The target was DNA polymerase III subunit chi from Alphaproteobacteria.

Target sequence: MPSKKEVNFYKIPEANFFKILPKLLESIVARGNKIVLLAANDEQISLLDDLLWVYSQLSFLPHATYKDELREGNPIYITTSEQDNITKANFIAIVAENYIPSNLNNYEKYLFFYNEKILNSTKDKLKKINEMGGVCNFITQDEKGQWIKSGSLL

Starting minibinder sequence: MEVKDMTRKERVERLRDYRRRLFAALDAGDSEAFEEVKAEGKKFLAELQRLGIDVMIFHDLLQQ

Predicted structure:
Amino acid sequence: MPSKKEVNFYKIPEANFFKILPKLLESIVARGNKIVLLAANDEQISLLDDLLWVYSQLSFLPHATYKDELREGNPIYITTSEQDNITKANFIAIVAENYIPSNLNNYEKYLFFYNEKILNSTKDKLKKINEMGGVCNFITQDEKGQWIKSGSLL
Amino acid sequence: MEVKDMTRKERVERLRDYRRRLFAALDAGDSEAFEEVKAEGKKFLAELQRLGIDVMIFHDLLQQ
Repeated sequence: MPSKKEVNFYKIPEANFFKILPKLLESIVARGNKIVLLAANDEQISLLDDLLWVYSQLSFLPHATYKDELREGNPIYITTSEQDNITKANFIAIVAENYIPSNLNNYEKYLFFYNEKILNSTKDKLKKINEMGGVCNFITQDEKGQWIKSGSLL
Repeated sequence: MEVKDMTRKERVERLRDYRRRLFAALDAGDSEAFEEVKAEGKKFLAELQRLGIDVMIFHDLLQQ
């Protein structure tokens, strides 16, 4: 039974997003978690699918989309619907910039991403997440690239 | 050779070959070749899944 509604807001500069996101997903999967990667549309699904195949010259990150025959065995499933959790993932990573869930009941942990350009809309999202009882963490990178808690949206 | 008859080492090398071919297609700007190799790799991973093999074990082995 989930007793906490864990929510993380990651500040990632726009220029670095596609370099950093795969590394974050890799670390989550390496700890034994499964992820729904929520995209805004089919074009973003295709972009993320390509990204996870080529983010590293040394490795790949196993994942599926609706175009794949076997989906359930993958640690990452890229889809446009929060309800499309065919892999029984416990994490959702919301790349769809304007998406706000109606509740926090479908996953153990909700991950949101923002940058300085969307700070105001992210503040609006935070207000709604707080109204849903979200236990919010605010995460940025220090000068060495390590994840640290910041205490608030920056 | 059938995927069920491949050793773990042979499966890892097959995945490394897909990766080499993906990056070669990117360097050449050959989008048709890129999509073809990606589709082959996806079919191979699906076959591993049908055999009950956790594909994340290969992620770890490829990084070695």

All structures and binding outcomes described here are predictions from computer models, not measurements.

## Variant 1: L45V

In the starting design, L45 on the binder's second helix rested against the target's W53 and F60. Changing it to valine was predicted to be deleterious, and the starting design remained the incumbent. The variant could not be placed on the target with confidence. Valine is hydrophobic but one carbon smaller than leucine, so it may have been too small to fill the space beside these aromatic rings.

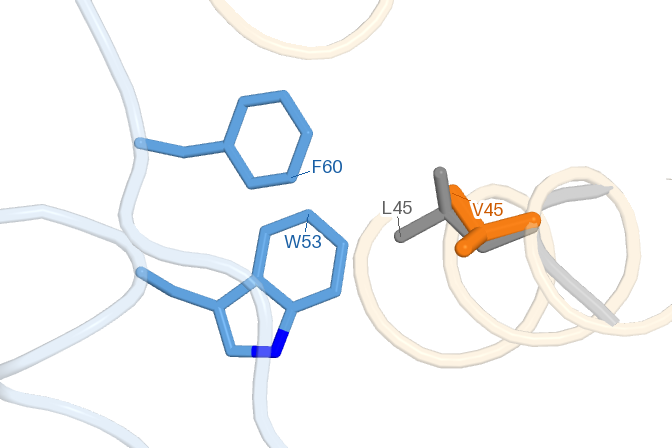
L45V laid onto the earlier design's pose, with the old side chain in gray, the new one in orange and the target's W53 and F60 in blue. In every panel, a dashed line is a polar contact in that particular model; the discussion ignores those that don't recur across predictions.

## Variant 2: L26G

L26, on the binder's first helix, touched the target's V54. Replacing it with glycine was computed to be neutral, and the change was not kept. Glycine made no lasting contact, although binder F34 gained packing against target D50 and binder Q63 gained a hydrogen bond to target S59. Either the leucine contributed little or these adjustments made up for its loss.

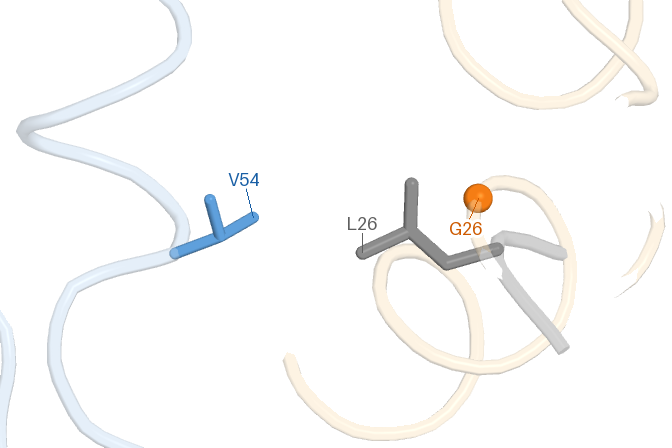
L26G beside the target's V54.

## Variant 3: K42L

K42, on the second helix, formed salt bridges with the target's D49 and D68 and also lay against W53 and D68. With leucine in its place, the modelled interaction got weaker, so the incumbent stood. No reliable pose emerged. Lysine offers both a hydrocarbon stem that can lie along a tryptophan and a charged tip that can pair with aspartates. Leucine supplies only hydrocarbon, and the missing charge was the likely cost.

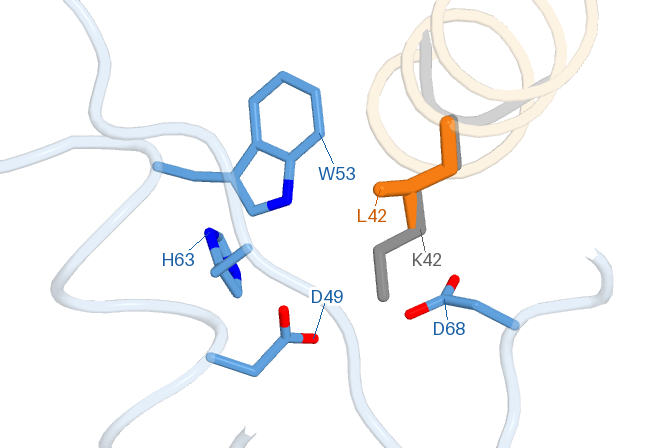
K42L laid onto the earlier design's pose, with the target's D49, W53, H63 and D68.

## Variant 4: L62R

The binder's L62, on the third helix, sat against the target's F60. The change to arginine was expected to hurt binding and was discarded. The model gave no dependable placement for this variant. A long, charged side chain was probably a poor neighbor for the phenylalanine, since sheltering a charge from water is costly without an opposite charge to meet it.

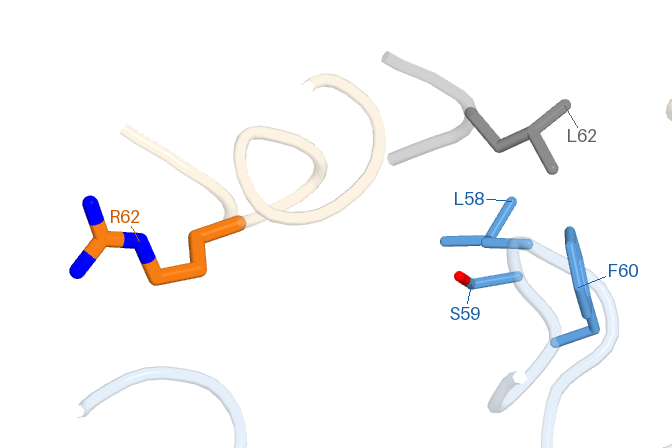
L62R laid onto the earlier design's pose, with the target's L58, S59 and F60.

## Variant 5: F23Q

F23, on the first helix, lay across the target's V54, S56 and Q57. Glutamine at this position was predicted to be beneficial, and the variant became the incumbent.

Q23 only grazed V54 and Q57, but the contacts around it shifted. Binder L22 now reached target V54, and binder F34 reached D50. Binder R19 gained a hydrogen bond to the backbone of target W53, while giving up its bond to the Q57 backbone and its packing against L58 and S59. The bulky ring may have kept the helix from settling against this partly polar edge of the site. If so, the benefit came from a better fit of the neighbors more than from the glutamine's own contacts.

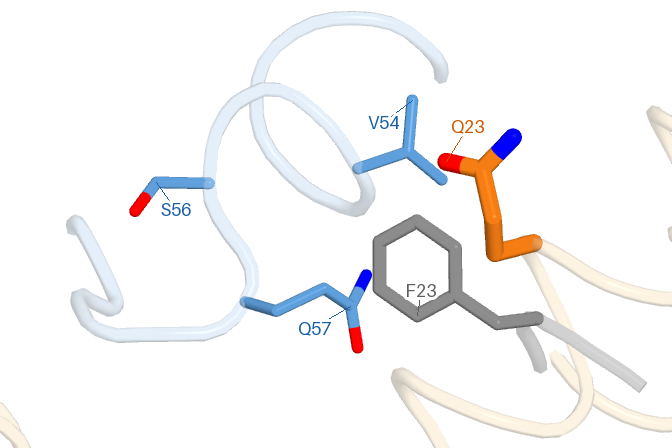
F23Q with the target's V54, S56 and Q57.

## Variant 6: R20N

In the new incumbent, R20 on the first helix used its backbone to hydrogen bond with the target's Q57. Asparagine left the modelled interaction essentially unchanged and was not adopted. N20 had no persistent contact with the target. Next to it, binder R19 traded hydrogen bonds to the backbones of target W53 and S59 for one to the V54 backbone. The arginine side chain at position 20 apparently added little to the interface.

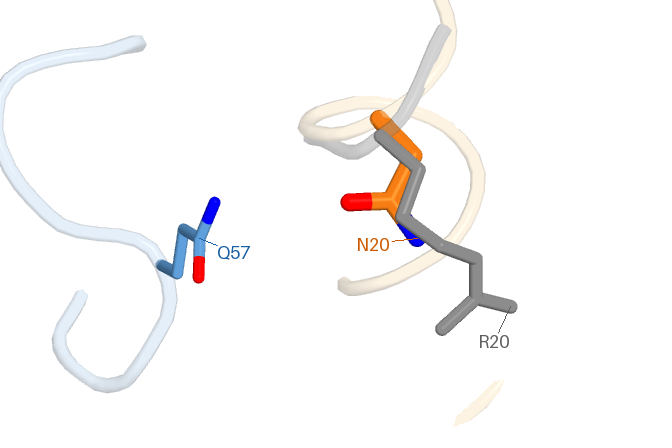
R20N near the target's Q57.

## Variant 7: L22D

L22, also on the first helix, was in contact with the target's W53 and V54. The change to aspartate was computed to be strongly unfavorable and was rejected. The bound arrangement became uncertain. Aspartate would take away nonpolar packing and put a negative charge against a hydrophobic patch, close to the target's acidic D49 and D50. It also favors helices less than leucine does, which may have added to the penalty.

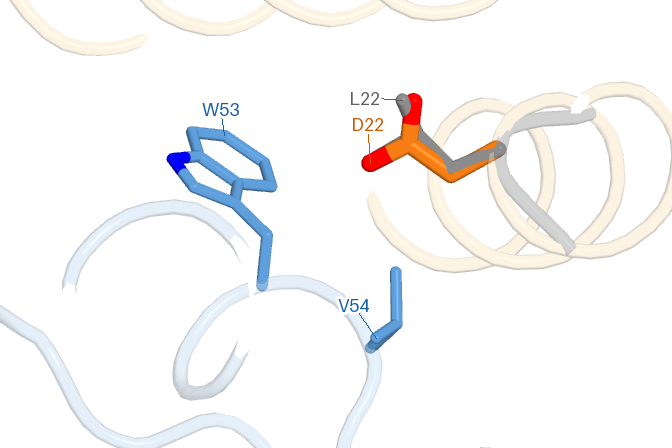
L22D laid onto the earlier design's pose, with the target's W53 and V54.

## Variant 8: Q23N

The binder's Q23 made only light contact with the target's V54 and Q57. Shortening it to asparagine was predicted to be deleterious, so glutamine stayed. The variant had no trustworthy pose, and such faint contacts did not explain the loss. Asparagine keeps the amide but suits a helix less well, which is one possible cause. Relief from the bulk of phenylalanine evidently did not mean that any smaller polar residue would serve.

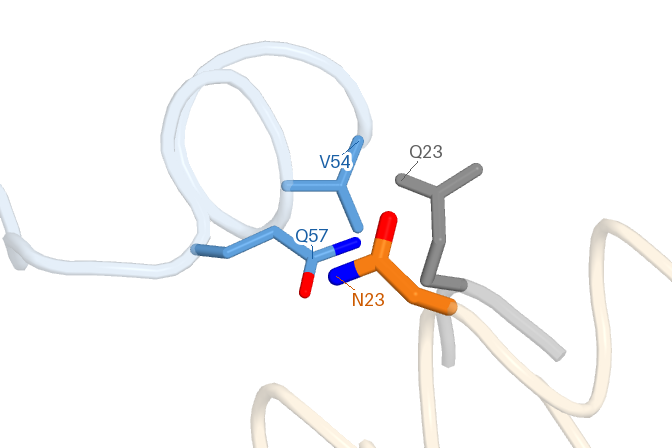
Q23N with the target's V54 and Q57.

## Variant 9: H59F

H59, on the binder's third helix, hydrogen bonded to the target's E26 and leaned against the same residue. With phenylalanine there, the modelled interaction got much stronger, and this variant took over as the incumbent.

F59 still touched E26 and also reached the target's V29, A30, L61 and P62. The histidine's hydrogen bond was gone, as was the one from binder Q63 to target S59. The newly contacted residues form a nonpolar surface where a target helix meets a loop. Covering it with a hydrophobic ring was probably worth far more than polar bonds for which water could compete.

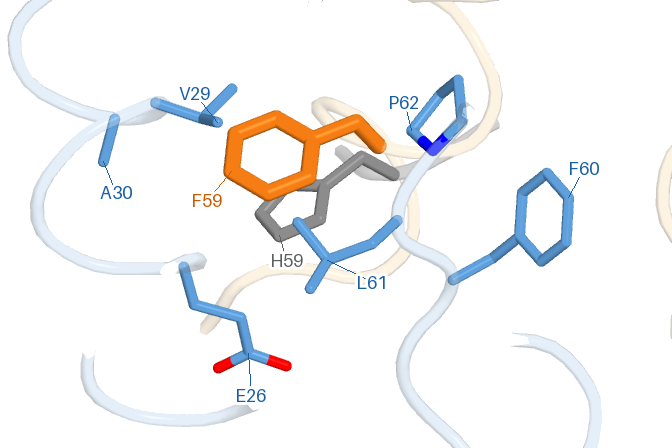
H59F with the target's E26, V29, A30, F60, L61 and P62.

## Variant 10: F34H

F34, on the second helix, packed against the target's D50 and V54. Histidine in its place was expected to hurt, and the change was dropped.

H34 stayed against D50 and formed a hydrogen bond with it, but no longer reached V54. Binder Q23 gained packing on V54, and binder E35 no longer sat close to the like charge of D50. However, binder K38 and K42 both lost their contact with target W53. The new hydrogen bond seemingly could not repay the nonpolar packing lost at this position and further along the helix.

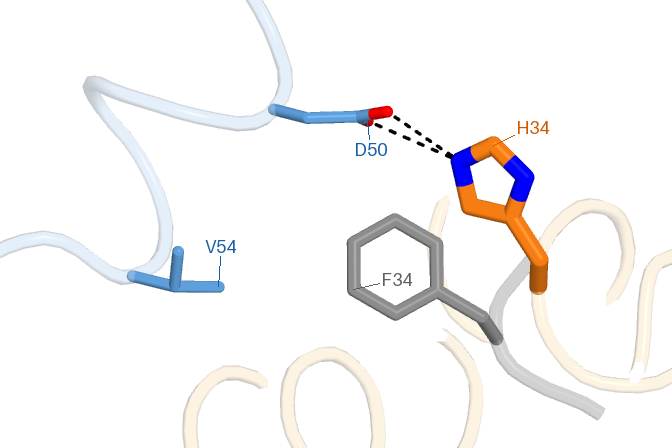
F34H with the target's D50 and V54.

## Variant 11: R19I

R19, on the first helix, hydrogen bonded to the backbones of the target's W53, S56 and S59. It also lay against W53 and F60, and its own backbone bonded to Q57. Despite that network, the change to isoleucine was computed to be favorable, and it was carried forward in a new incumbent.

I19 simply packed against the target's Q57 and F60. Arginine had been paired with backbone atoms rather than an acidic side chain, and those bonds may not have covered the cost of partly burying its charge. A compact hydrophobic residue could sit beside F60 without that cost.

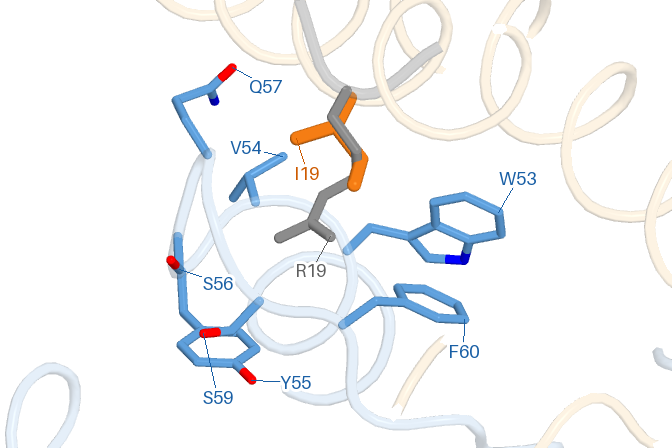
R19I with the target's W53, V54, Y55, S56, Q57, S59 and F60.

## Variant 12: I19L

The binder's I19, lying against the target's Q57 and F60, was next exchanged for its isomer leucine. The predicted effect was neutral, and isoleucine was retained.

L19 packed against target W53 instead, and the backbones of binder residues 19 and 20 both hydrogen bonded to Q57. Binder L62 gained contact with target L58, while binder L22 and L26 lost V54. These gains and losses appeared to cancel, suggesting that hydrophobic character mattered more at position 19 than the exact branching.

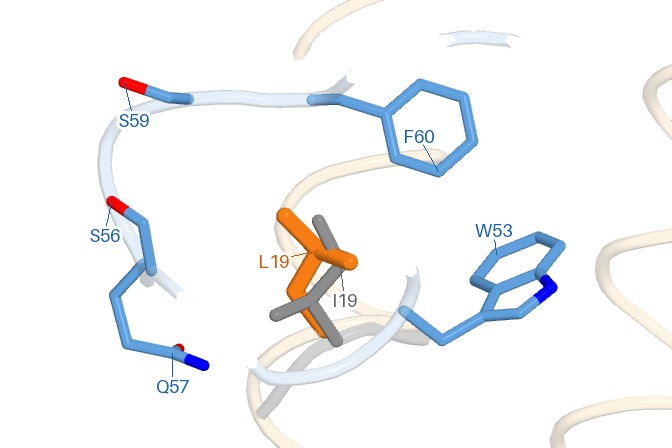
I19L with the target's W53, S56, Q57, S59 and F60.

## Variant 13: K42G

Binder K42 still bridged the target's D49 and D68 and rested on W53 and D68. Removing its side chain made the modelled interaction much weaker, and the incumbent was unchanged. G42 merely brushed W53, and both salt bridges were lost. Leucine, tried in an earlier background, had also lacked the charge but had at least offered a hydrocarbon side chain. Glycine offered neither and may have loosened the helix, which could account for the larger penalty.

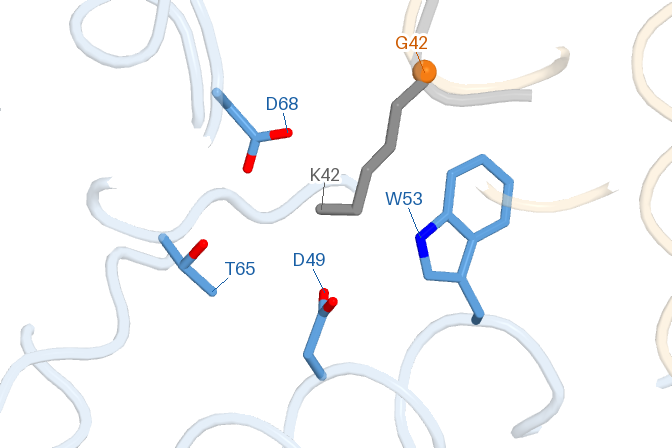
K42G with the target's D49, W53, T65 and D68.

## Variant 14: F34I

The ring of binder F34 spanned the target's D50 and V54. Substituting isoleucine was computed to be unfavorable, so phenylalanine was kept.

I34 hardly reached D50 and missed V54. Binder Q23, L26 and M56 picked up contacts with target V54, D50 and P62, respectively, and binder E35 was again clear of D50, but binder K42 lost its packing on W53. Since both a smaller polar ring and a branched hydrocarbon had fallen short, the position probably needed the size and nonpolar face of phenylalanine together.

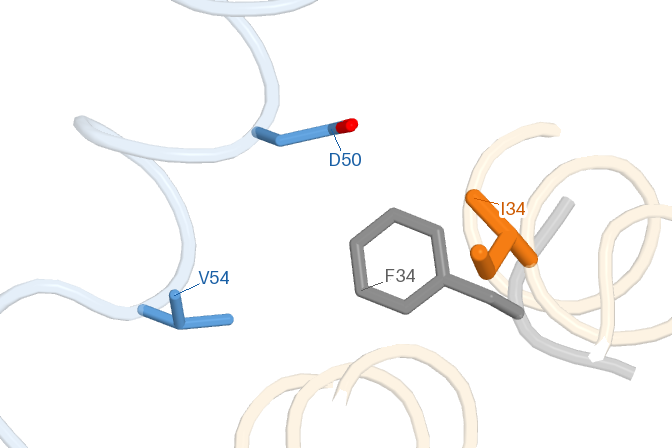
F34I with the target's D50 and V54.

## Variant 15: L62I

In the incumbent, binder L62 touched the target's S59 and F60. Isoleucine was expected neither to help nor to hurt, and it was not taken up. I62 made only glancing contact with target L58 and S59, while the binder's F58 moved into contact with target F60. That neighbor may have filled in for the leucine. Set beside the arginine result, this suggested that the position tolerated a different nonpolar shape more readily than a charge.

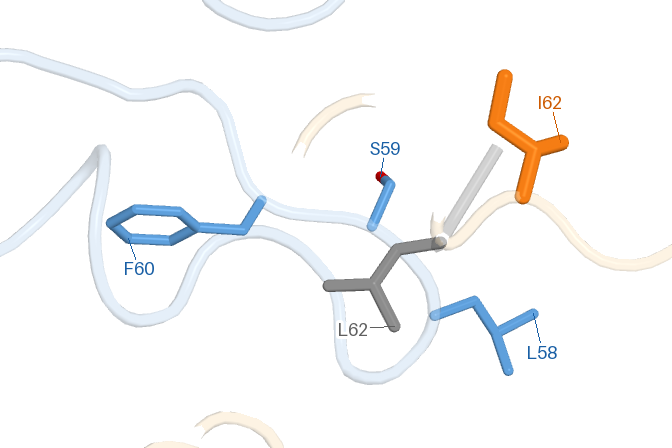
L62I with the target's L58, S59 and F60.

## Variant 16: F59H

Binder F59 covered the target's E26, V29, A30, L61 and P62. Restoring the original histidine was predicted to be deleterious, and the incumbent held.

H59 kept contact with L61 and P62 but left E26, V29 and A30, and its earlier hydrogen bond to E26 did not return. Binder M56 gained target P62, and binder L22 lost target V54. The reversal supported the inference that broad nonpolar coverage was what the phenylalanine provided.

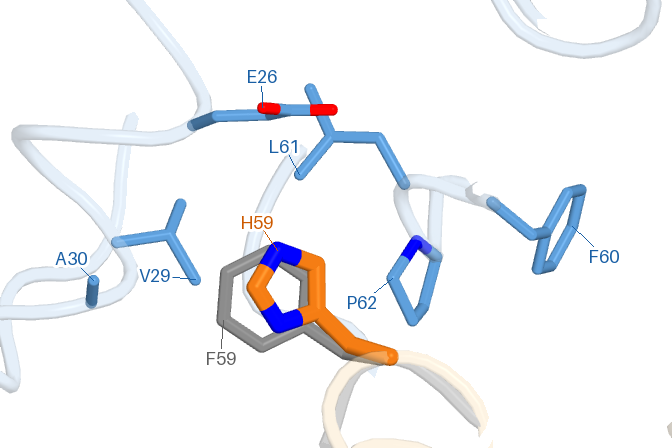
F59H with the target's E26, V29, A30, F60, L61 and P62.

## Variant 17: L45I

Binder L45 remained against the target's W53 and F60. With isoleucine there, the modelled interaction stayed about the same, and leucine was left in place. I45 touched the same aromatic residues. Elsewhere, binder V55 gained contact with target N74, and binder K42 lost its packing against D68. Isoleucine branches next to the backbone as valine does but has the volume of leucine, so the earlier loss with valine more likely reflected size than branching.

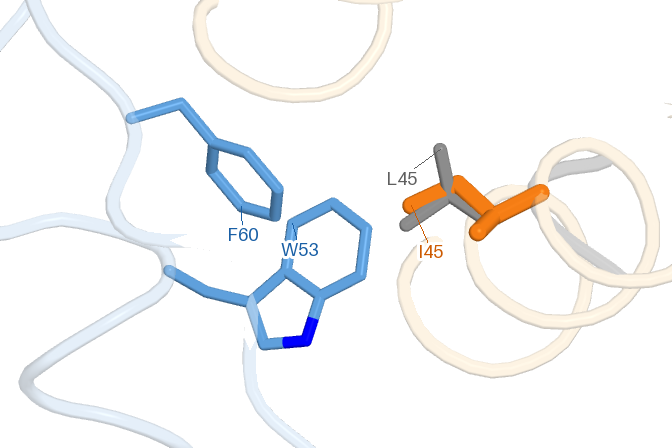
L45I with the target's W53 and F60.

## Variant 18: V55G

V55, on the binder's third helix, rested on the target's P62. The change to glycine was computed to be neutral and did not displace the incumbent. G55 gave up that contact but formed a backbone-to-backbone hydrogen bond with target G73. Binder D54 also came against G73, while binder L62 lost target S59. A closer approach to the target's loop may have compensated for the missing side chain.

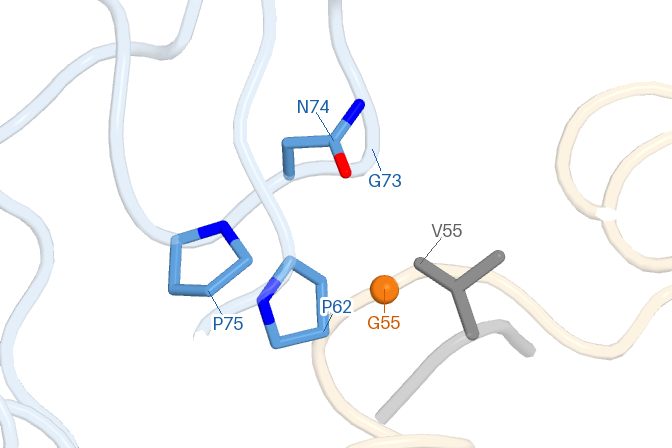
V55G with the target's P62, G73, N74 and P75.

## The final design

The best design was the incumbent established by variant 11, carrying R19I/F23Q/H59F. Its interface was modelled with confidence, and its predicted binding was much stronger than that of the starting design.

Final sequence: MEVKDMTRKERVERLRDYIRRLQAALDAGDSEAFEEVKAEGKKFLAELQRLGIDVMIFFDLLQQ

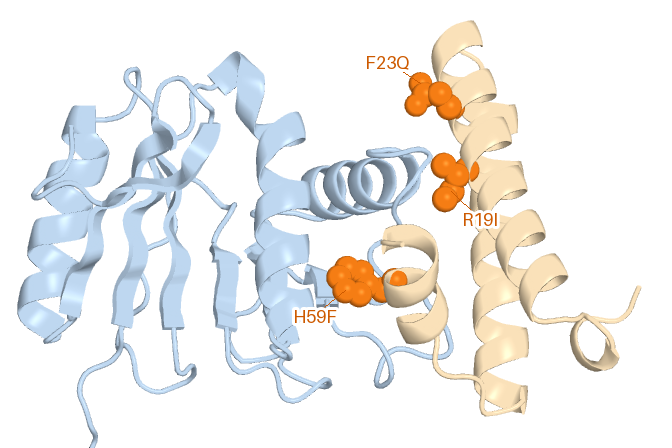
The whole final complex, with the target in pale blue, the binder in pale orange and the side chains that differ from the start as orange spheres.

## What the target wants from a binder

The predictions favored a hydrophobic center over the target's W53, V54 and F60. On the binder, this meant isoleucine or leucine at positions 19, 45 and 62, leucine at 22 and phenylalanine at 34. The largest predicted gain came from phenylalanine at binder position 59, covering the separate patch around target V29, A30, L61 and P62.

Charge was favored where it met an opposite charge, as with binder K42 between target D49 and D68. Binder K38 and R50 also formed salt bridges, though neither was varied. At binder position 23, glutamine was preferred to both phenylalanine and asparagine, while positions 20, 26 and 55 tolerated the changes tried.

The predictions argued against charged residues at binder positions 19, 22 and 62, against shrinking 34 or 45, and against removing the lysine at 42. They also argued against trading nonpolar coverage for hydrogen bonds: at positions 19, 34 and 59, a well-fitting hydrophobic side chain was computed to do better than one that hydrogen bonded to the target.